The target is a helix-turn-helix protein.

Target sequence: MGKFPERLRKLREERKMKRYILSQVCGLHSDAIRRYERGESEPDLASIIAIANFFEVSLDYLVGRADYR

Starting nanobody, numbered sequentially along the chain: EVQLVESGGGLVQPGGSLRLSCAASGFTLPNVVRAWFRQAPGKEREGVSGIITSDGSTYYADSVKGRFTISSDNAKNTVYLQMNSLRPEDTAVYYCARGAVLLGIRLSEEYYAYWGKGTLVTVSS

Structure prediction before any mutation:
């Protein structure tokens, strides 16, 4: 999960989305994205899948196992 | 990456018709919201219509109900906006957008992450 906070922030900022809106559209608690980007918590499997599906990127990209999406 | 491309804009006389298309490419989930927004000069971008691609459910802004019809061709990953009985007030750049299904069809732009570059519709004599 080492690159996850920075990749999440990059994806969100590329799309100009507010953190709480991204939480809502992914079905997460309203401050979840903020906490993930700050490294204060880690998503469970369902949460990280919802984020990957929203951005249509691979899980491997999102968690840092791959550099291409 | 998801890309959206609008086409079909142009100049039309009041009372006329146009059909806009929005082709999507890249990895695209089968169950999404596809929506049309428009922005007239000097105004905020406003939602026009949306469709849920999996079940065909639609929603329309009051200003276009009965005149505009949104539809989708899922095999072509394309949505359409059939615009009839056009008025000068419909003059705008029309954008298509794609968002998540979880919250239903929202006509507020903040819920959409993916946008096309727009196609101009001018309704004038």
């Amino acid at each position: 999960m080492g690159k996850f906070p920075e990749r999440l922030r990059k994806l969100r900022e590329e799309r100009k989305m507010k953190r709480y809106i991204l939480s809502q559209v992914c079905g997460l608690h309203s401050d979840a994205i903020r906490r993930y980007e700050r490294g204060e918590s880690e998503p469970d499997l369902a949460s990280i899948i919802a984020i990957a599906n929203f951005f249509e990127v691979s899980l491997d990209y999102l968690v840092g196992r791959a550099d291409y999406r | 990456e998801v890309q959206l491309v609008e086409s079909g804009g142009g100049l039309v006389q009041p009372g006329g018709s146009l059909r806009l298309s929005c082709a999507a490419s890249g990895f695209t989930l089968p169950n999404v919201v596809r929506a049309w927004f428009r922005q007239a000069p000097g105004k905020e971008r406003e939602g026009v219509s949306g469709i849920i691609t999996s079940d065909g459910s639609t929603y329309y802004a009051d200003s276009v109900k009965g005149r505009f019809t949104i539809s989708s061709d899922n095999a072509k990953n394309t949505v359409y906006l059939q615009m009839n009985s056009l008025r000068p007030e419909d003059t705008a750049v029309y954008y298509c957008a794609r968002g998540a299904v979880l919250l239903g069809i929202r006509l507020s732009e903040e819920y959409y992450a993916y946008w096309g570059k727009g196609t101009l519709v001018t309704v004038s004599s």

All structures and binding outcomes here were predicted by computation, and none was measured in an experiment.

The first design carried Y111N in the binder's CDR3, where the tyrosine had rested against target I21. The variant was predicted to engage the target far less strongly than the starting nanobody did. It had no reliable pose, and a small, polar asparagine was probably a poor cover for the nonpolar I21.

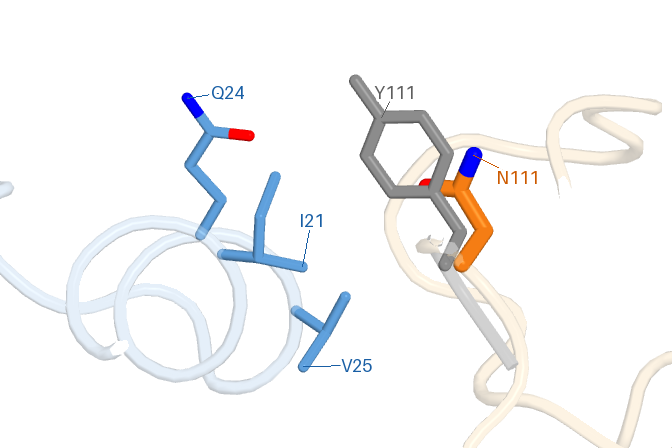
Y111N laid onto the starting pose near target I21, Q24 and V25, with the old side chain gray, the new one orange and target residues blue. Here and below, any dashes link polar atoms that lie close in one sampled model; a bond that most other predictions lack is treated as absent in the text.

Y114F removed the hydroxyl from a CDR3 tyrosine that touched target R15 and hydrogen-bonded to the backbone of target F55. Owing to this substitution, the modelled complex strengthened, and the design became the current lead. F114 lay against target R15, F55 and E56. Binder T28 gained a hydrogen bond to E56, while binder V2 and R98 stopped packing against it. Snugger packing of the ring may have outweighed the lost hydroxyl bond.

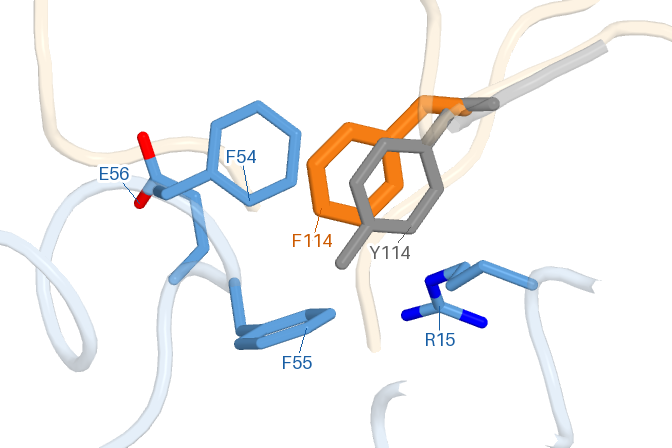
Y114F beside target R15, F54, F55 and E56.

Y111F made the same chemical change at the binder tyrosine next to target I21. For predicted binding, it was detrimental. F111 still touched I21, so the contacts did not explain the loss, and a swap that helped at one tyrosine did not transfer to another.

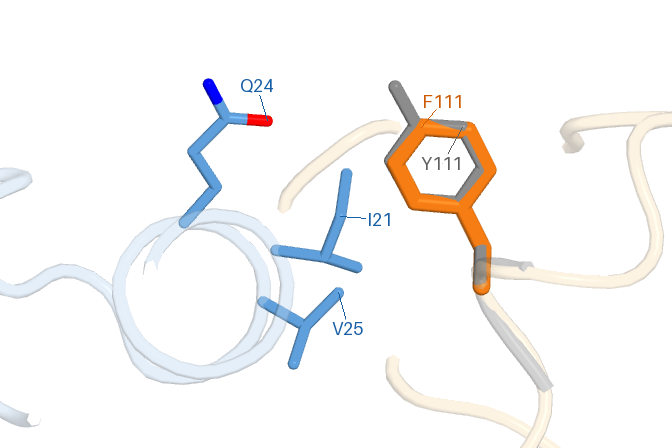
Y111F beside target I21, Q24 and V25.

L103Y enlarged a CDR3 leucine that sat against Q24 and V25 on a target helix. The expected effect on affinity was severely detrimental. No dependable binding mode emerged, perhaps because the long, rigid ring could not fit where the leucine had.

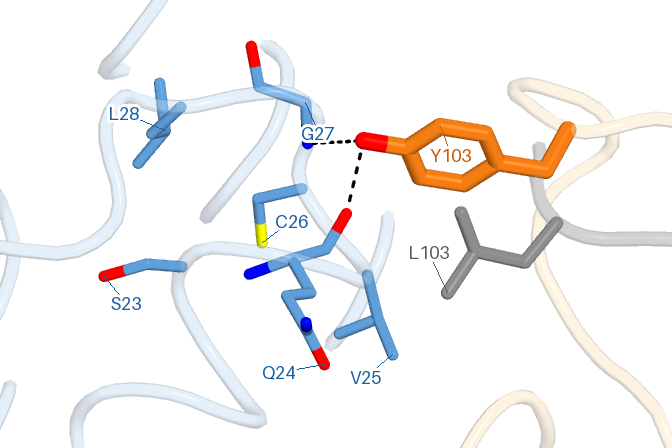
L103Y near target Q24, V25 and their neighbors.

A100V added bulk to a CDR3 alanine in contact with target F54. In the model, this variant engaged the target far less strongly than the current lead did. V100 reached target V25 as well as F54, and binder Y111 also met V25, but binder A113 no longer leaned on target R15. The valine may have displaced the loop in this particular sequence; added contacts did not guarantee a better design.

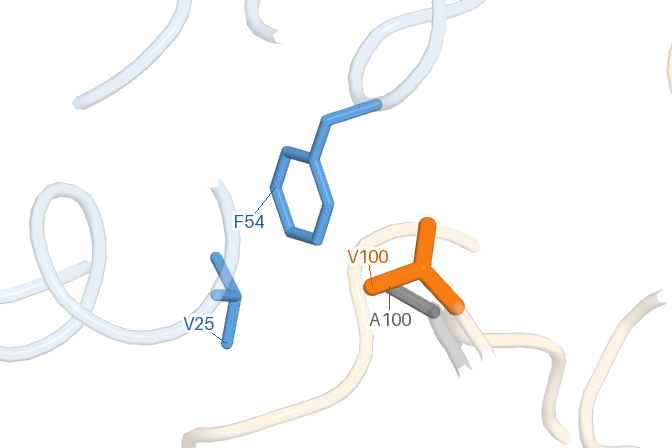
A100V beside target V25 and F54.

L29R put a positive charge in CDR1, where the leucine touched target N53 and E56 and bonded to E56 through its backbone. The predicted complex stayed about as stable as before, and the lead was unchanged. R29 kept the N53 contact and the backbone bond but formed no salt bridge with E56, so its charge apparently went unused.

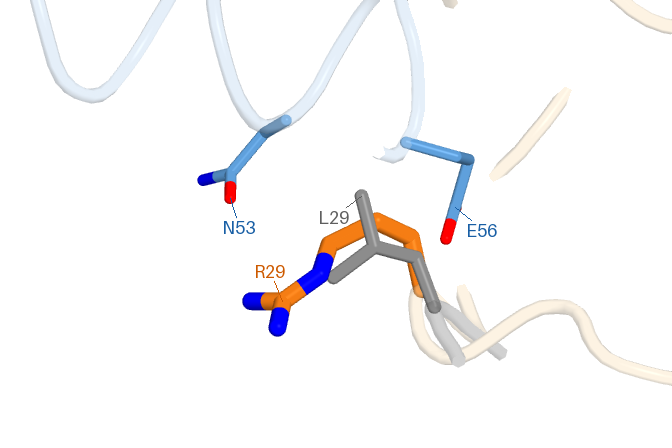
L29R beside target N53 and E56.

R98M/L103I altered the CDR3 arginine that formed a salt bridge with target E56 and the leucine against target Q24 and V25. For modelled binding, the pair was highly detrimental. The binder could not be placed with confidence. Methionine cannot pair with a carboxylate, and isoleucine branches closer to the backbone than leucine, so either could have been responsible.

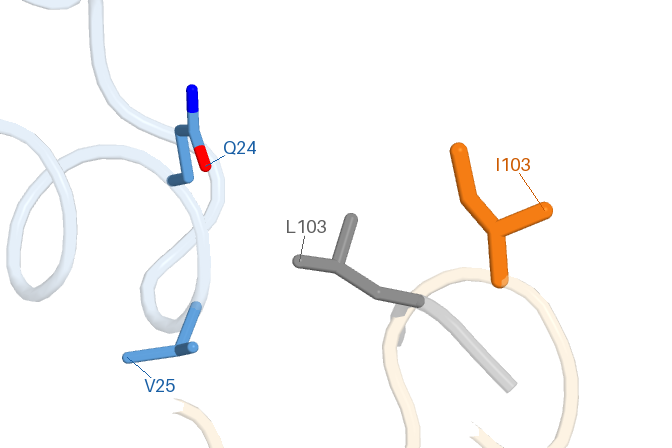
L103I laid onto the earlier pose near target Q24 and V25.

T28S took a methyl group from a CDR1 threonine that hydrogen-bonded to target E56 through both backbone and side chain. The computed effect on affinity was detrimental. S28 kept only the backbone bond, and binder F27 left E56 as binder V2 returned to it. The methyl may have helped to orient the hydroxyl.

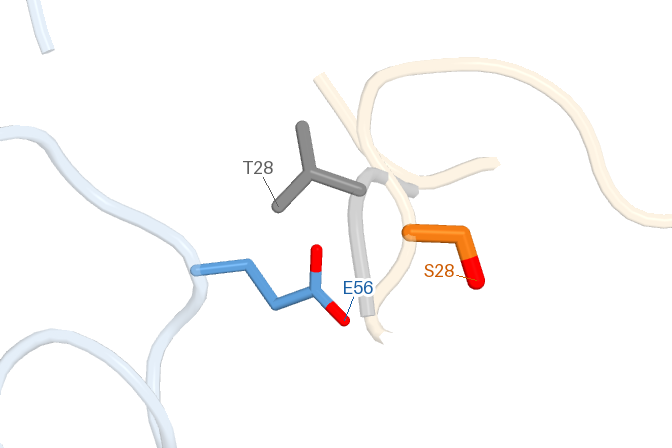
T28S beside target E56.

L29N/F114L replaced the binder's leucine at target N53 and E56 and its ring at target R15, F55 and E56. This variant was predicted to engage the target much less strongly than the current lead did. Neither new residue held a lasting contact, and binder F27 and T28 lost E56, although binder Y111 gained target V25. The grip around E56 seemed to have loosened, but neither substitution could be singled out.

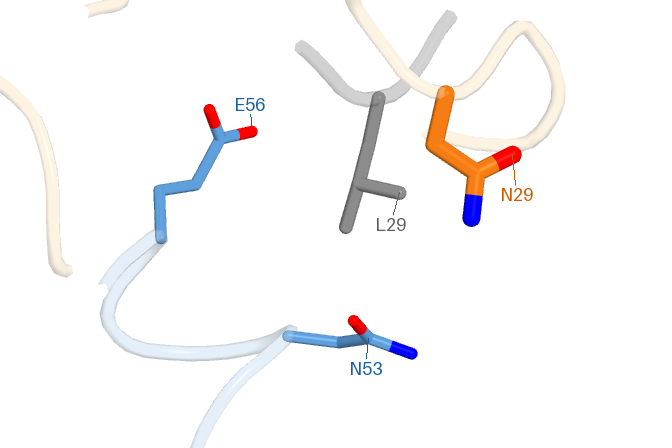
L29N near target N53 and E56.

Y111P/F114W changed the CDR3 aromatics that touched target I21 and target R15, F55 and E56, respectively. With these substitutions, the modelled complex weakened sharply. Its pose was uncertain. Proline restricts the backbone and tryptophan needs more room than phenylalanine, and either might have distorted the loop.

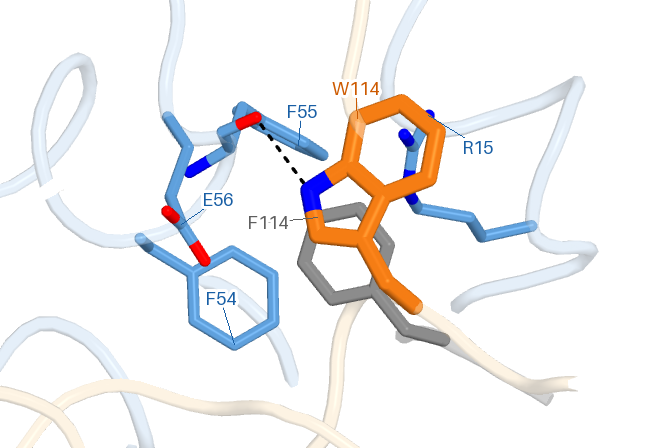
F114W near target R15, F54, F55 and E56.

L29M/R98L/L103R changed the binder's leucine beside target N53 and E56, its salt bridge to E56, and its leucine against target Q24 and V25. For predicted binding, the combination was very detrimental. No trustworthy pose was found. Plausible causes included losing the charge that complemented E56 and introducing one beside the nonpolar V25.

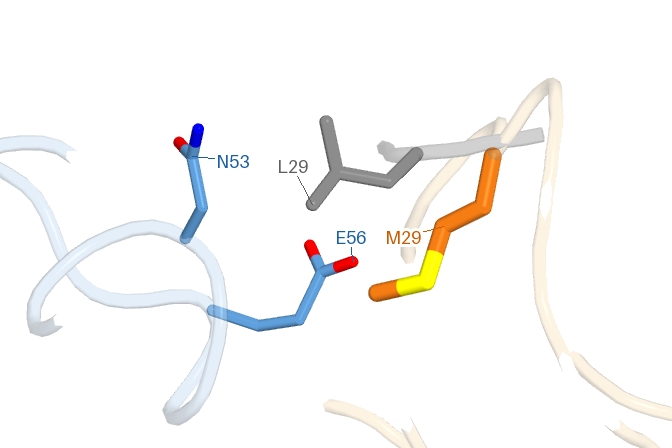
L29M laid onto the earlier pose near target N53 and E56.

L29Y/E110Q replaced the CDR1 leucine at target N53 and E56 and neutralized a CDR3 glutamate touching target I21. The expected effect on affinity was detrimental. Y29 kept N53 and the backbone bond but no longer packed against E56, while Q110 still touched I21. L29R had lost the same packing without harm, so the contacts alone did not explain the drop.

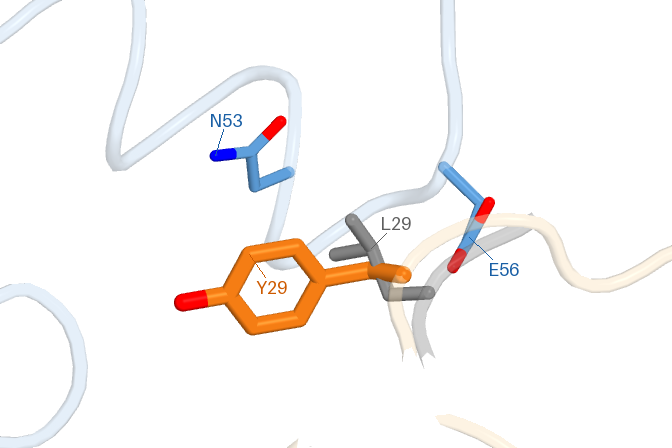
L29Y beside target N53 and E56.

F27T/L29R/Y111I changed the CDR1 phenylalanine against target E56, the leucine against target N53 and E56, and the CDR3 tyrosine on target I21. The variant was predicted to engage the target more strongly than the current lead did, and took its place, retaining Y114F. T27 hydrogen-bonded to E56, R29 formed a salt bridge with E56 and a hydrogen bond to N53, and I111 lay against target V25 instead of I21. Binder V2 regained E56, while binder T28 lost its bonds to E56 and binder A113 its packing against target R15.

Polar partners for the polar N53 and E56, and an aliphatic one for V25, were a plausible match. Since L29R alone had been neutral, the gain probably required at least one of its companions.

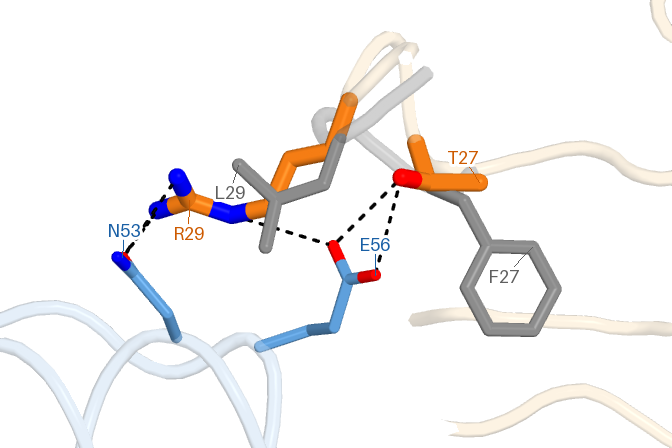
L29R and F27T beside target N53 and E56.

T27K/F114T replaced the binder threonine bonded to target E56 and the ring that now touched target F55 and E56. Owing to this pair, the computed complex weakened greatly. Neither new residue kept a stable contact, and binder R29 stopped packing against E56. Lysine's favorable charge was evidently not enough, and threonine may have been too small to replace the ring.

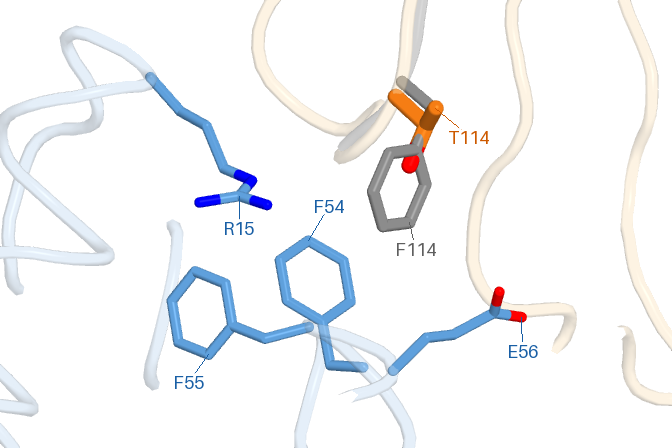
F114T near target R15, F54, F55 and E56.

L103P/E110M altered the CDR3 leucine on target Q24 and V25 and the glutamate on target I21. For modelled binding, this was strongly detrimental. The prediction settled on no clear pose. Proline could have bent the loop and stripped away leucine's packing, though the methionine might also have contributed.

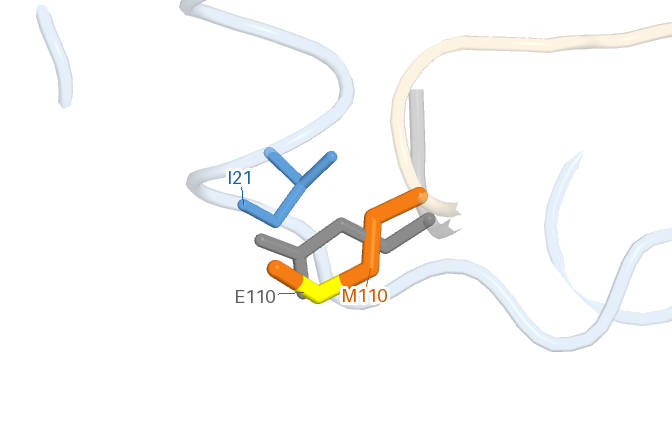
E110M near target I21.

R98Q/E110S removed the charges from the binder arginine paired with target E56 and the glutamate beside target I21. The predicted effect on affinity was heavily detrimental. Again there was no credible pose. Glutamine cannot form the salt bridge and serine has little reach toward I21, but their effects could not be separated.

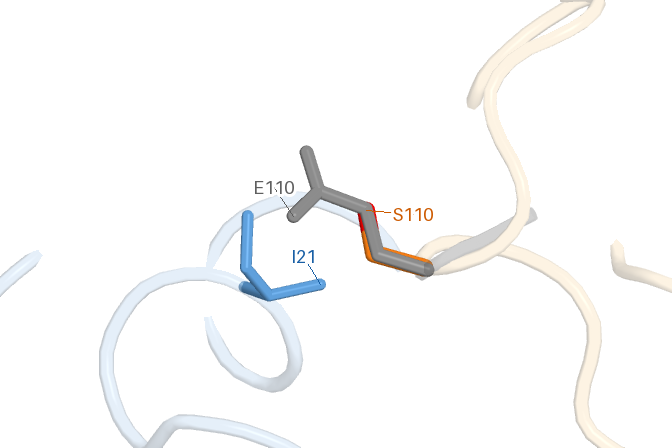
E110S laid onto the earlier pose near target I21.

A100Y placed a large ring at the CDR3 alanine touching target F54. The variant was predicted to engage the target about as strongly as the current lead did, and was not carried forward. Y100 spread across target A50, N53 and F54, and binder L102 met target C26. There appeared to be room for bulk here, although the wider contact brought no clear benefit.

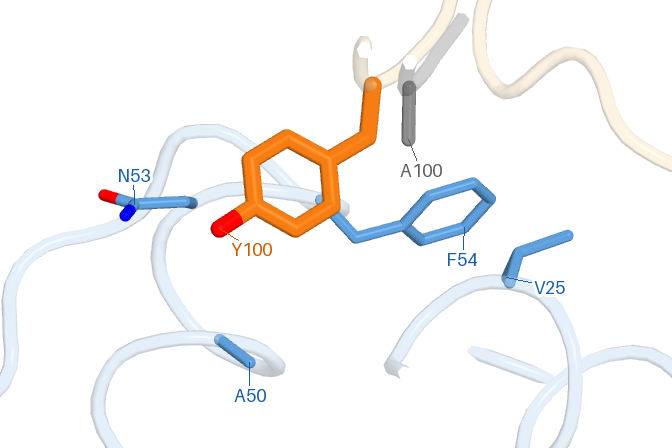
A100Y among target V25, A50, N53 and F54.

R34M/A100V combined a change at a CDR1 arginine that had no persistent target contact with a valine in place of the alanine on target F54. With this pair, the modelled complex strengthened, and the design became the current lead. V100 touched target V25 and F54, binder L102 reached target C26, and M34 stayed off the target. Valine suits such a nonpolar patch, yet A100V alone had been very harmful in an earlier lead. M34 may have helped CDR3 accommodate it, or the intervening F27T/L29R/Y111I may have done so.

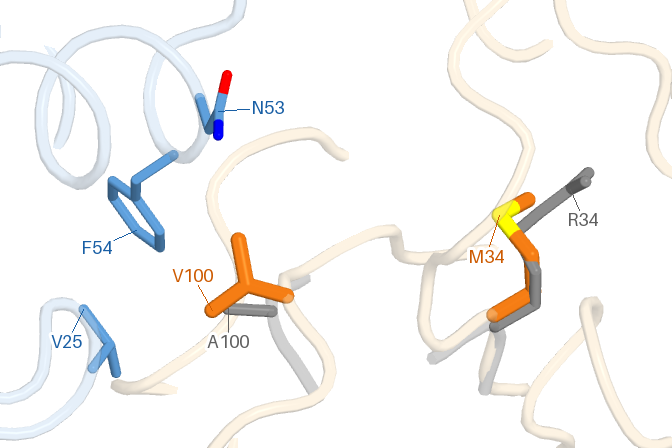
A100V and R34M, with target V25, N53 and F54.

R29N shortened the CDR1 arginine, which at this stage touched target N53 and E56 and hydrogen-bonded to N53. For predicted binding, it was roughly neutral, and the lead kept R29. N29 lost N53 but touched E56 and bonded to it through the backbone, suggesting that this position did not need a positive charge.

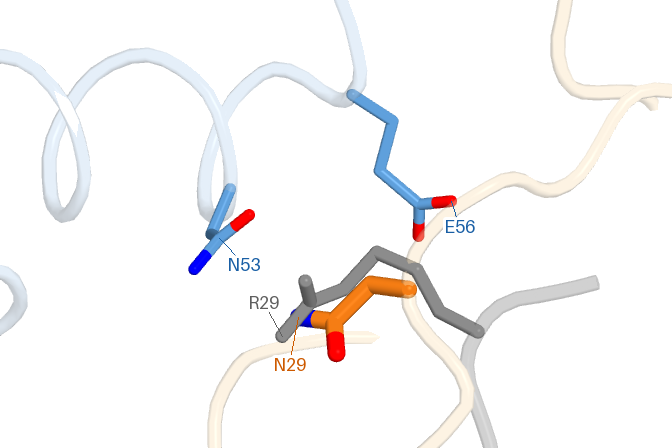
R29N beside target N53 and E56.

The best design overall carried F27T/L29R/R34M/A100V/Y111I/Y114F. It was predicted to bind far better than the starting nanobody, with a confidently modelled interface.

Its sequence was: EVQLVESGGGLVQPGGSLRLSCAASGTTRPNVVMAWFRQAPGKEREGVSGIITSDGSTYYADSVKGRFTISSDNAKNTVYLQMNSLRPEDTAVYYCARGVVLLGIRLSEEIYAFWGKGTLVTVSS

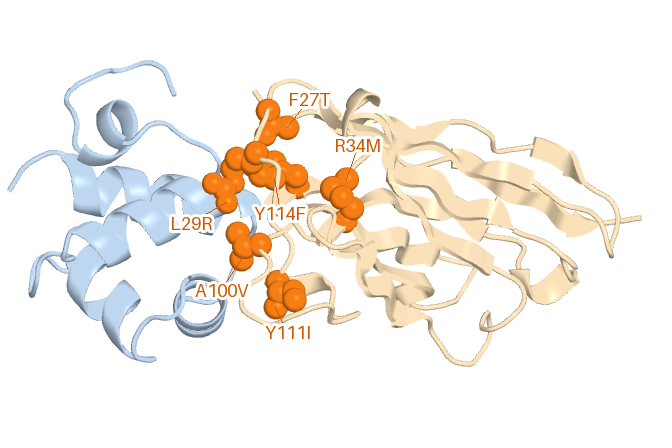
The whole final complex, with the target pale blue, the binder pale orange and the side chains that differ from the start as orange spheres.

Taken together, the predictions favored a binder that surrounds target E56 with polar partners: a salt bridge from R98 and a hydrogen bond from CDR1, supplied in the end by T27. Every design lacking R98 fared far worse, though each had other substitutions too. Binder position 29 was more forgiving, with arginine bonding to target N53 and asparagine serving about as well.

On the nonpolar surface formed by target V25, C26 and F54, the predictions favored medium-sized aliphatic side chains: binder V100, L102, L103 and I111, with V100 and I111 succeeding only alongside other substitutions. They also favored phenylalanine at binder position 114, against target F55 and E56, and retained binder E110 on target I21 and the backbone bond from binder A113 to target R15.

The changes to avoid, by these predictions, were tyrosine at position 103, asparagine or phenylalanine in place of Y111, and serine at 28 while T28 bonded to E56. Combinations that replaced R98, L103, E110 or F114, including those that put proline into CDR3, were all disfavored. A substitution that had been neutral or harmful alone could still belong to a better design once other positions had changed.